The starting design is a nanobody modelled against a DUF2087 domain-containing protein from Actinomycetes.

Target: MSSRSSPPTVGRRLRLPEYADEATRALFRAFVRDGRLVTLPAKSVRRVQLLDHVAQLFEPGLRYTEPVVTRILSAVYDDHATLRRALVDHGFLSRHHGVYWRSGGTVDV

Starting nanobody: EVQLVESGGGLVQPGGSLRLSCAASDYTGSIDYMGWYRQAPGKGREFVAAIYDGDYTNYADSVKGRFTISRDNSKNTVYLQMNSLRAEDTAVYYCAADLDDDNGERYWGQGTQVTVSS

Backbone model:
């Protein structure tokens, strides 16, 4: 069987936060089914709000190789490359020489 | 075709402030969002801040609490207030915009130099 001992977030689905406001609930109802994105929103404000939730799959302070990023994102969206580019474009992830890290987004304490 | 013109760059001492402006013109329809990116010598272009519909904002962790993005009532000019500047903020700052259409193309300004030096 796979010996990959990935961080606990590999294979994790998107989940509506327990205390989500109505705007967040509406966003998930529109774009998330069974913990996965069905499509990326066309309007950038909705897309970036959704990407903030995707960014929560990545722990601040950790560094990820591209294959690990691919596995994490593939669990929540079929077109993981588009999702990865969007996370970088809107400042949620940064990359340098094949290594990614969380560089933006909401941080819950 | 969107035309983006940045201004407000310059030389400043550490701890100082600058305010960048970016004016958009020559476009049809509406702008989806506008933002700022920067590129230091020998490095890739990195996200700084963006402002979206409803004045929703997003910042890179490296600038949170020091930089503030805003825009005018017409939504075709954005500002970046940069406070508590550090040497690592030295870069060419580029304005970027996406139009509210399906072509997916991002438009870039020519850039304005910000230099933070003692």
């Amino acid at each position: 069987m796979s010996s990959r001992s990935s961080p606990p977030t590999v294979g994790r689905r998107l989940r509506l936060p327990e205390y989500a406001d109505e705007a967040t609930r509406a966003l998930f109802r529109a774009f998330v089914r069974d913990g996965r994105l069905v499509t990326l929103p066309a309007k950038s404000v909705r897309r970036v709000q959704l990407l903030d939730h995707v960014a929560q799959l990545f722990e601040p302070g950790l560094r990820y190789t591209e294959p690990v990023v691919t596995r994490i994102l593939s669990a929540v969206y079929d077109d993981h490359a588009t999702l990865r580019r969007a996370l970088v474009d809107h400042g949620f992830l940064s990359r340098h020489h094949g290594v990614y890290w969380r560089s933006g987004g909401t941080v819950d304490v | 075709e969107v035309q983006l013109v940045e201004s407000g760059g310059g030389l400043v001492q550490p701890g100082g402030s600058l305010r960048l402006s970016c004016a958009a013109s020559d476009y049809t329809g509406s702008i989806d969002y506008m933002g700022w990116y920067r590129q230091a010598p020998g490095k890739g272009r990195e996200f700084v801040a963006a402002i979206y519909d409803g004045d929703y904002t997003n910042y890179a962790d490296s600038v949170k609490g020091r930089f503030t993005i805003s825009r005018d009532n017409s939504k075709n000019t954005v500002y970046l207030q940069m406070n508590s500047l550090r040497a690592e903020d030295t870069a060419v700052y580029y304005c970027a915009a996406d139009l509210d259409d399906d072509n997916g193309e991002r438009y870039w300004g020519q850039g304005t130099q910000v230099t933070v030096s003692s």

Numbering runs sequentially along each chain, without an antibody scheme. The structures and effects described here are predictions from a structural model, plausible but untested.

The binder's D32 and Y33 (CDR1) meet target S44, while its Y52 and Y56 (CDR2) lie against the helix carrying target V45 and V48. Binder Y33, Y52, N58 and framework F47 surround target H90. Framework Y37 hydrogen-bonds to the backbone of target D89, framework D61 and K64 reach the target's S103–G105 loop, and CDR3's D100 pairs with target K43.

Every mutation is in the binder, and each variant is compared with the parent, the best design so far.

## Variant 1: position 33

Q: What does Y to V at position 33 do?

A: It is predicted to be neutral, so the parent stays. Tyrosine packs against target S44 and H90, whereas valine reaches only S44. A compact hydrophobic side chain apparently suffices in this setting.

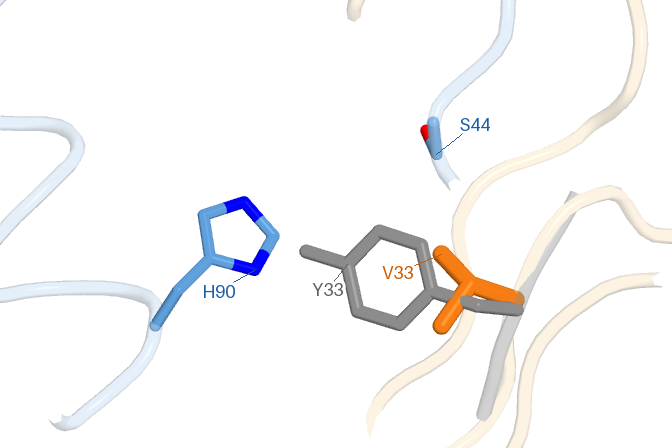
Y to V at position 33 beside target S44 and H90, with the old side chain gray, the new one orange and target residues blue. Dashes in these pictures mark polar contacts in a single prediction; a bond that most other predictions lack is treated as absent in the text.

## Variant 2: position 52

Q: How does Y to Q at position 52 fare?

A: It ranks far worse. The tyrosine nestles among target S44, V45, V48 and H90 and hydrogen-bonds to H90. With glutamine, the model finds no reliable binding arrangement, perhaps because a flexible amide cannot replace the ring's packing.

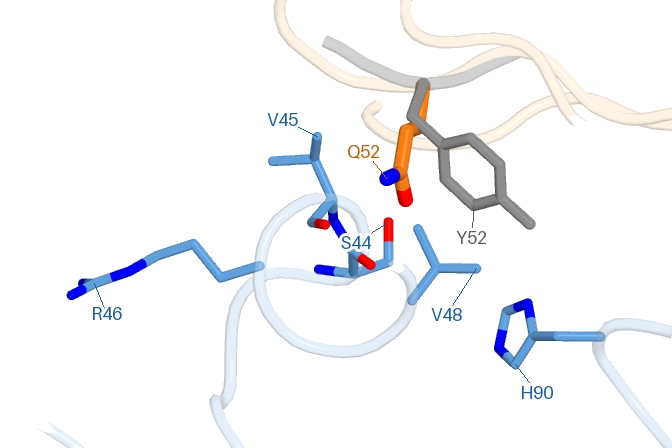
Y to Q at position 52, overlaid on the parent's pose, near target S44, V45, V48 and H90.

## Variant 3: position 32

Q: What follows from D to N at position 32?

A: Predicted binding is much weaker. Aspartate hydrogen-bonds to the backbone and side chain of target S44, while asparagine leaves the docking uncertain. Their shapes are similar, so the negative charge probably matters at this helix start, near target K43 and R47.

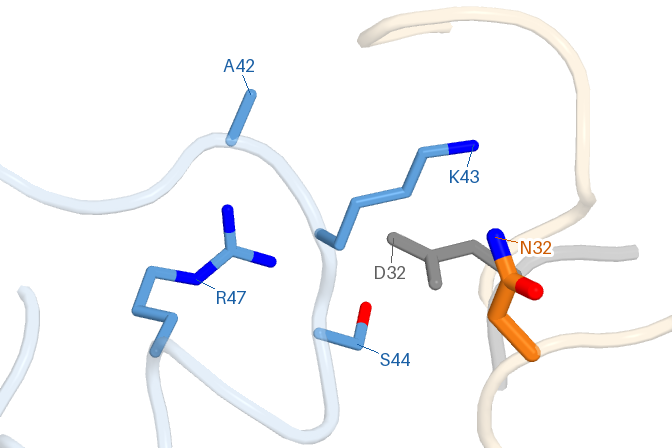
D to N at position 32 with target K43, S44 and R47.

## Variant 4: positions 33 and 56

Q: What about Y to S at position 33 with Y to L at position 56?

A: The pair ranks far worse. Serine loses target H90 and only grazes S44. Leucine keeps target V45 and Q49 but misses V48, and binder D61 loses its hydrogen bond to target G104. Neither mutation can be blamed alone.

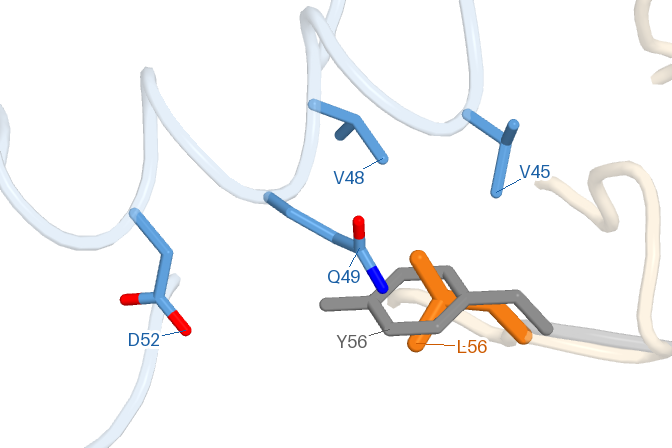
Y to L at position 56 with target V45, V48 and Q49.

## Variant 5: position 58

Q: How does N to L at position 58, in CDR2, compare?

A: It ranks better and becomes the parent. Asparagine's hydrogen bond to the backbone of target H90 gives way to leucine packing against target V48 and F92. Covering this hydrophobic patch seems worth more than the polar contact.

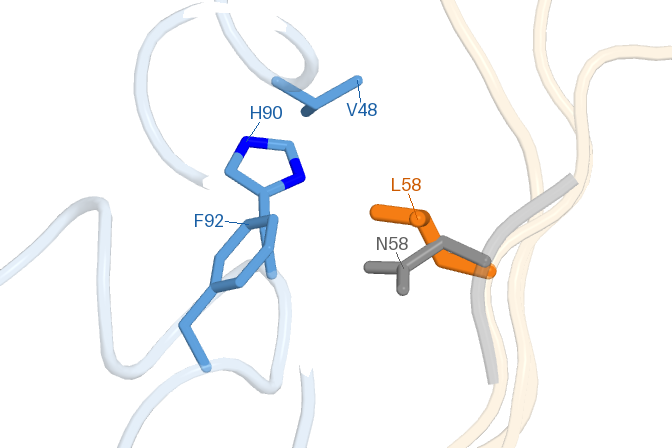
N to L at position 58 with target V48, H90 and F92.

## Variant 6: position 33

Q: What is the effect of Y to F at position 33?

A: The mutation is predicted to be beneficial and is carried forward. Both rings touch target S44 and H90, so the hydroxyl looks dispensable. Neighbouring binder D32 switches its salt bridge from target R47 to K43 and gains packing and a backbone hydrogen bond at S44, which may contribute.

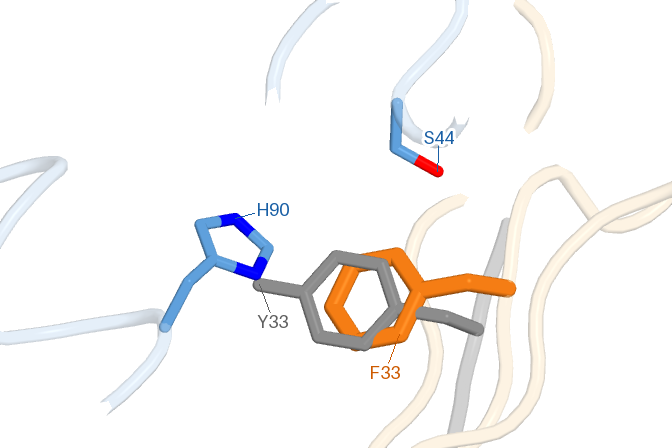
Y to F at position 33 with target S44 and H90.

## Variant 7: position 52

Q: What happens with Y to F at position 52?

A: It ranks far worse. The ring still meets target S44, V45 and V48, but loses both packing and hydrogen bonding with H90. Binder F33 also leaves H90, D53 leaves target V45, and D32 loses its bridge to target K43. The hydroxyl probably helps seat the surrounding interface.

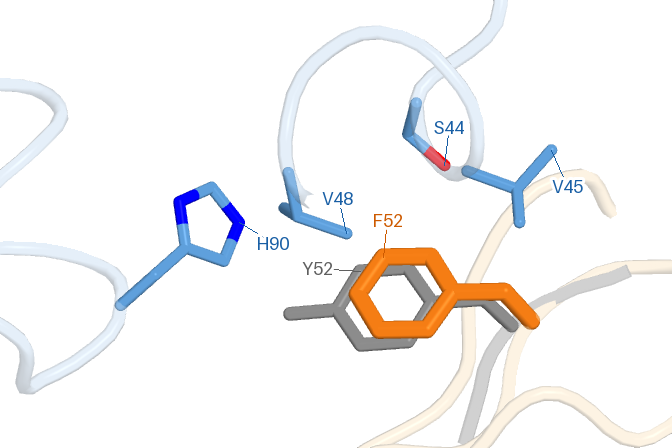
Y to F at position 52 with target S44, V45, V48 and H90.

## Variant 8: position 33

Q: How does F to M at position 33 perform?

A: It is predicted to be strongly deleterious. Where phenylalanine rests on target S44 and H90, methionine merely brushes S44. Salt bridges from binder D32 to target K43 and binder R106 to target D89 also disappear. Methionine may be too flexible to support this region.

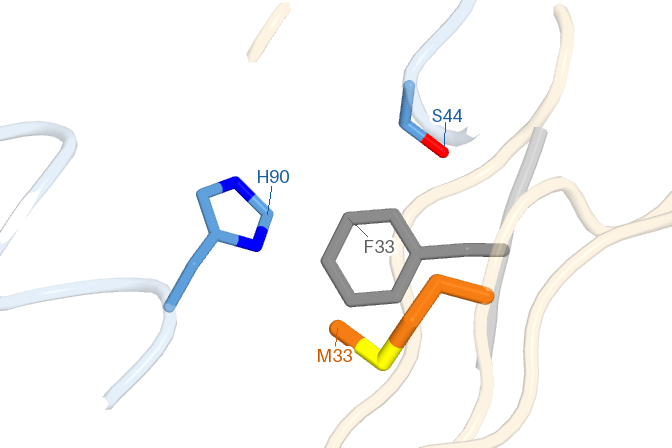
F to M at position 33 with target S44 and H90.

## Variant 9: positions 33 and 52

Q: What comes of F to H at position 33 plus Y to V at position 52?

A: Predicted binding is far weaker. Both original rings contact target S44 and H90, and without them the model settles on no dependable pose. Losing Y52 could be enough, so histidine's own effect is unknown.

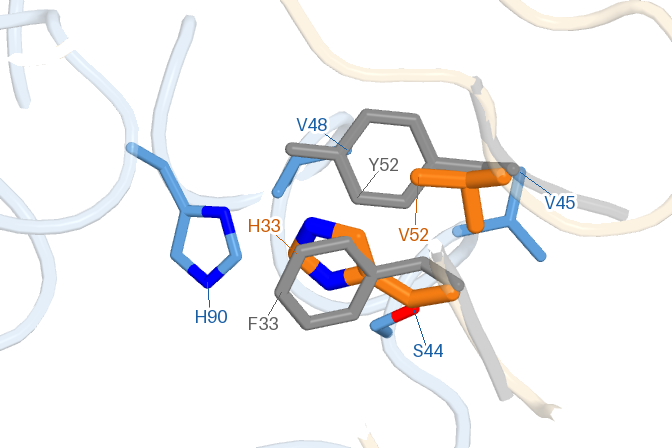
F to H at position 33 and Y to V at position 52, overlaid on the parent's pose, near target S44, V45, V48 and H90.

## Variant 10: positions 100 and 106

Q: In CDR3, what do D to E at position 100 and R to Y at position 106 do?

A: Together they rank better, and both enter the parent. The longer glutamate keeps the salt bridge to target K43 and adds packing there, while binder D32 loses its own bridge to K43. Tyrosine replaces arginine's salt bridge to target D89 with a hydrogen bond and packing. Closer fit may explain the gain, but the mutations' shares cannot be separated.

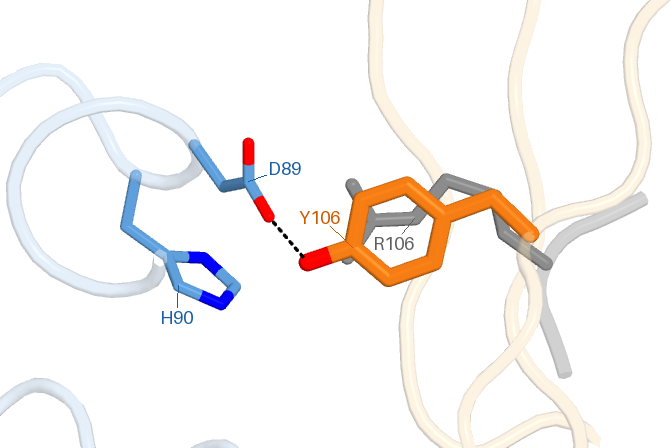
R to Y at position 106 with target D89 and H90.

## Variant 11: position 52

Q: How does Y to L at position 52 turn out?

A: The variant ranks far worse, and its placement on the target is uncertain. Leucine could suit target V45 and V48, but lacks tyrosine's reach and hydrogen bond to H90. Hydrophobicity alone appears insufficient.

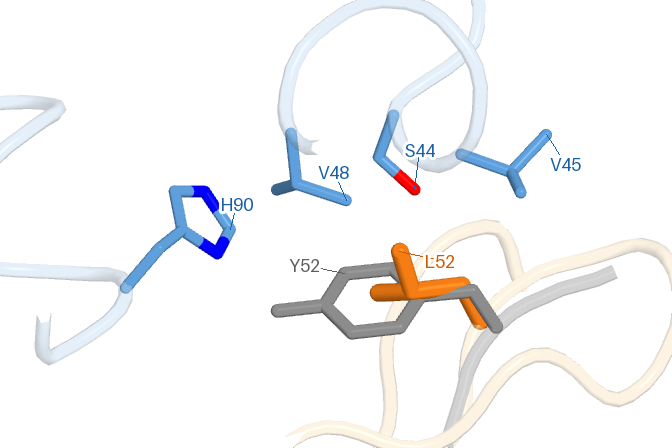
Y to L at position 52, overlaid on the parent's pose, near target S44, V45, V48 and H90.

## Variant 12: position 33

Q: What does F to S at position 33 do on its own?

A: Predicted binding is much weaker. The parent's phenylalanine now packs only on target H90, and serine gives that up for a faint touch on S44. Binder Y106 loses target D89, and a new salt bridge from binder D98 to target R47 does not compensate. Serine is probably too small and polar here.

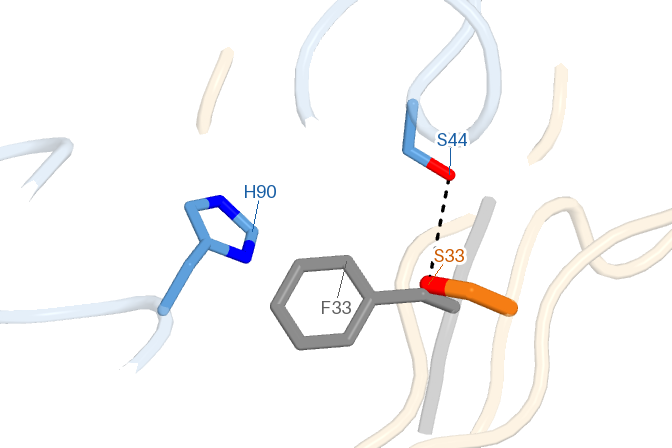
F to S at position 33 with target S44 and H90.

## Variant 13: position 52

Q: How does Y to Q at position 52 fare in the current parent?

A: It again ranks far worse, with no trustworthy pose. The mutations adopted elsewhere apparently cannot replace tyrosine's hold on target S44, V45, V48 and H90.

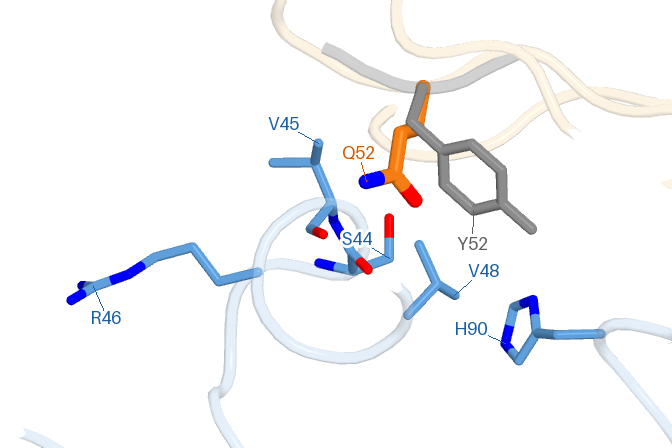
Y to Q at position 52, overlaid on the parent's pose, near target S44, V45, V48 and H90.

## Variant 14: position 33

Q: What results from F to Y at position 33?

A: Restoring tyrosine is predicted to be deleterious, consistent with variant 6. Either ring packs against target H90, so the contacts do not explain the difference.

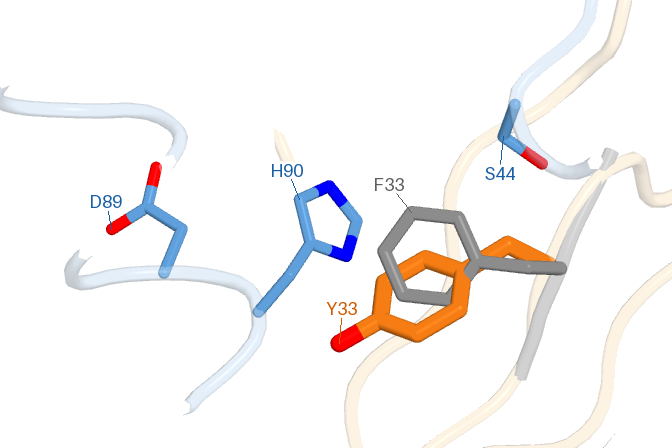
F to Y at position 33 with target S44, D89 and H90.

## Variant 15: position 56

Q: Where does Y to I at position 56 rank?

A: It ranks worse. Tyrosine spans target V45, V48 and Q49, but isoleucine retains only V45. The shorter side chain likely covers too little of the helix.

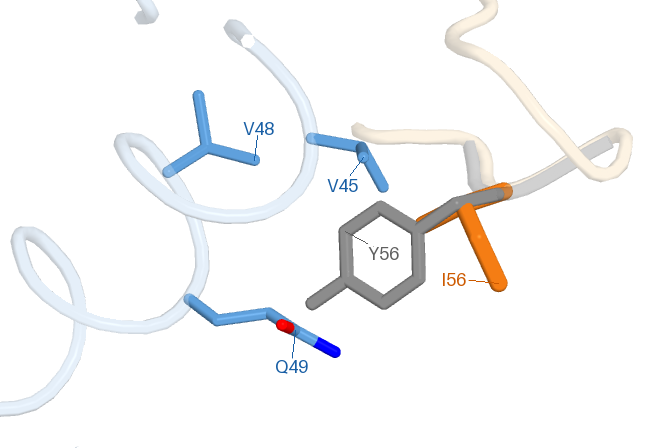
Y to I at position 56 with target V45, V48 and Q49.

## Variant 16: positions 32 and 100

Q: What about D to T at position 32 with E to R at position 100?

A: The combination is predicted to be strongly deleterious. Binder D32 hydrogen-bonds to target S44 and pairs with R47, and binder E100 pairs with target K43; neither replacement holds a stable contact. Binder Y52 and D53 also slip off target V45. Removing acids and adding arginine likely clashes with this positive patch, though the individual effects are unresolved.

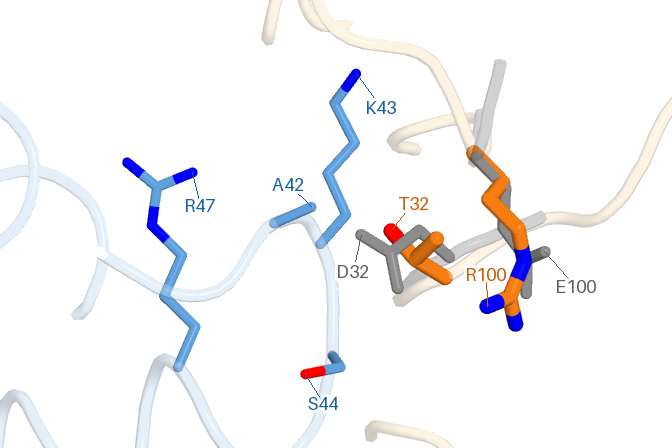
D to T at position 32 and E to R at position 100 with target K43, S44 and R47.

## The design and its target

The best design overall is variant 10, which ranks far better than the start and has a confidently predicted interface. It carries Y to F at position 33, N to L at position 58, D to E at position 100 and R to Y at position 106.

Final nanobody: EVQLVESGGGLVQPGGSLRLSCAASDYTGSIDFMGWYRQAPGKGREFVAAIYDGDYTLYADSVKGRFTISRDNSKNTVYLQMNSLRAEDTAVYYCAADLEDDNGEYYWGQGTQVTVSS

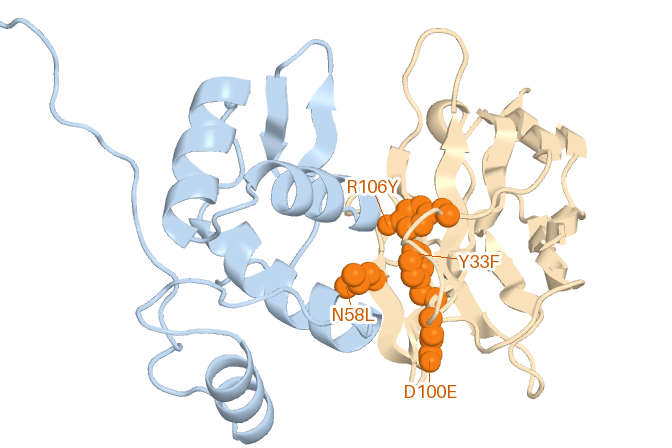
The final complex, with the target pale blue, the binder pale orange and side chains that differ from the start as orange spheres.

The predictions favor tyrosine at binder position 52, with its ring against target S44, V45 and V48 and its hydroxyl bonded to H90. Around it, they prefer phenylalanine at 33 against H90, tyrosine at 56 along the helix, and leucine at 58 on target V48 and F92.

Facing target K43, S44 and R47, they favor acids: aspartate at binder position 32 and glutamate at 100. The latter is supported only together with tyrosine at 106, which meets target D89. Framework Y37, F47 and D61 also contact the target but are never varied.

The changes to avoid, by these predictions, are replacing binder Y52 (even with phenylalanine), putting serine or methionine at 33, shortening the side chain at 56, and removing negative charge opposite the target's basic patch.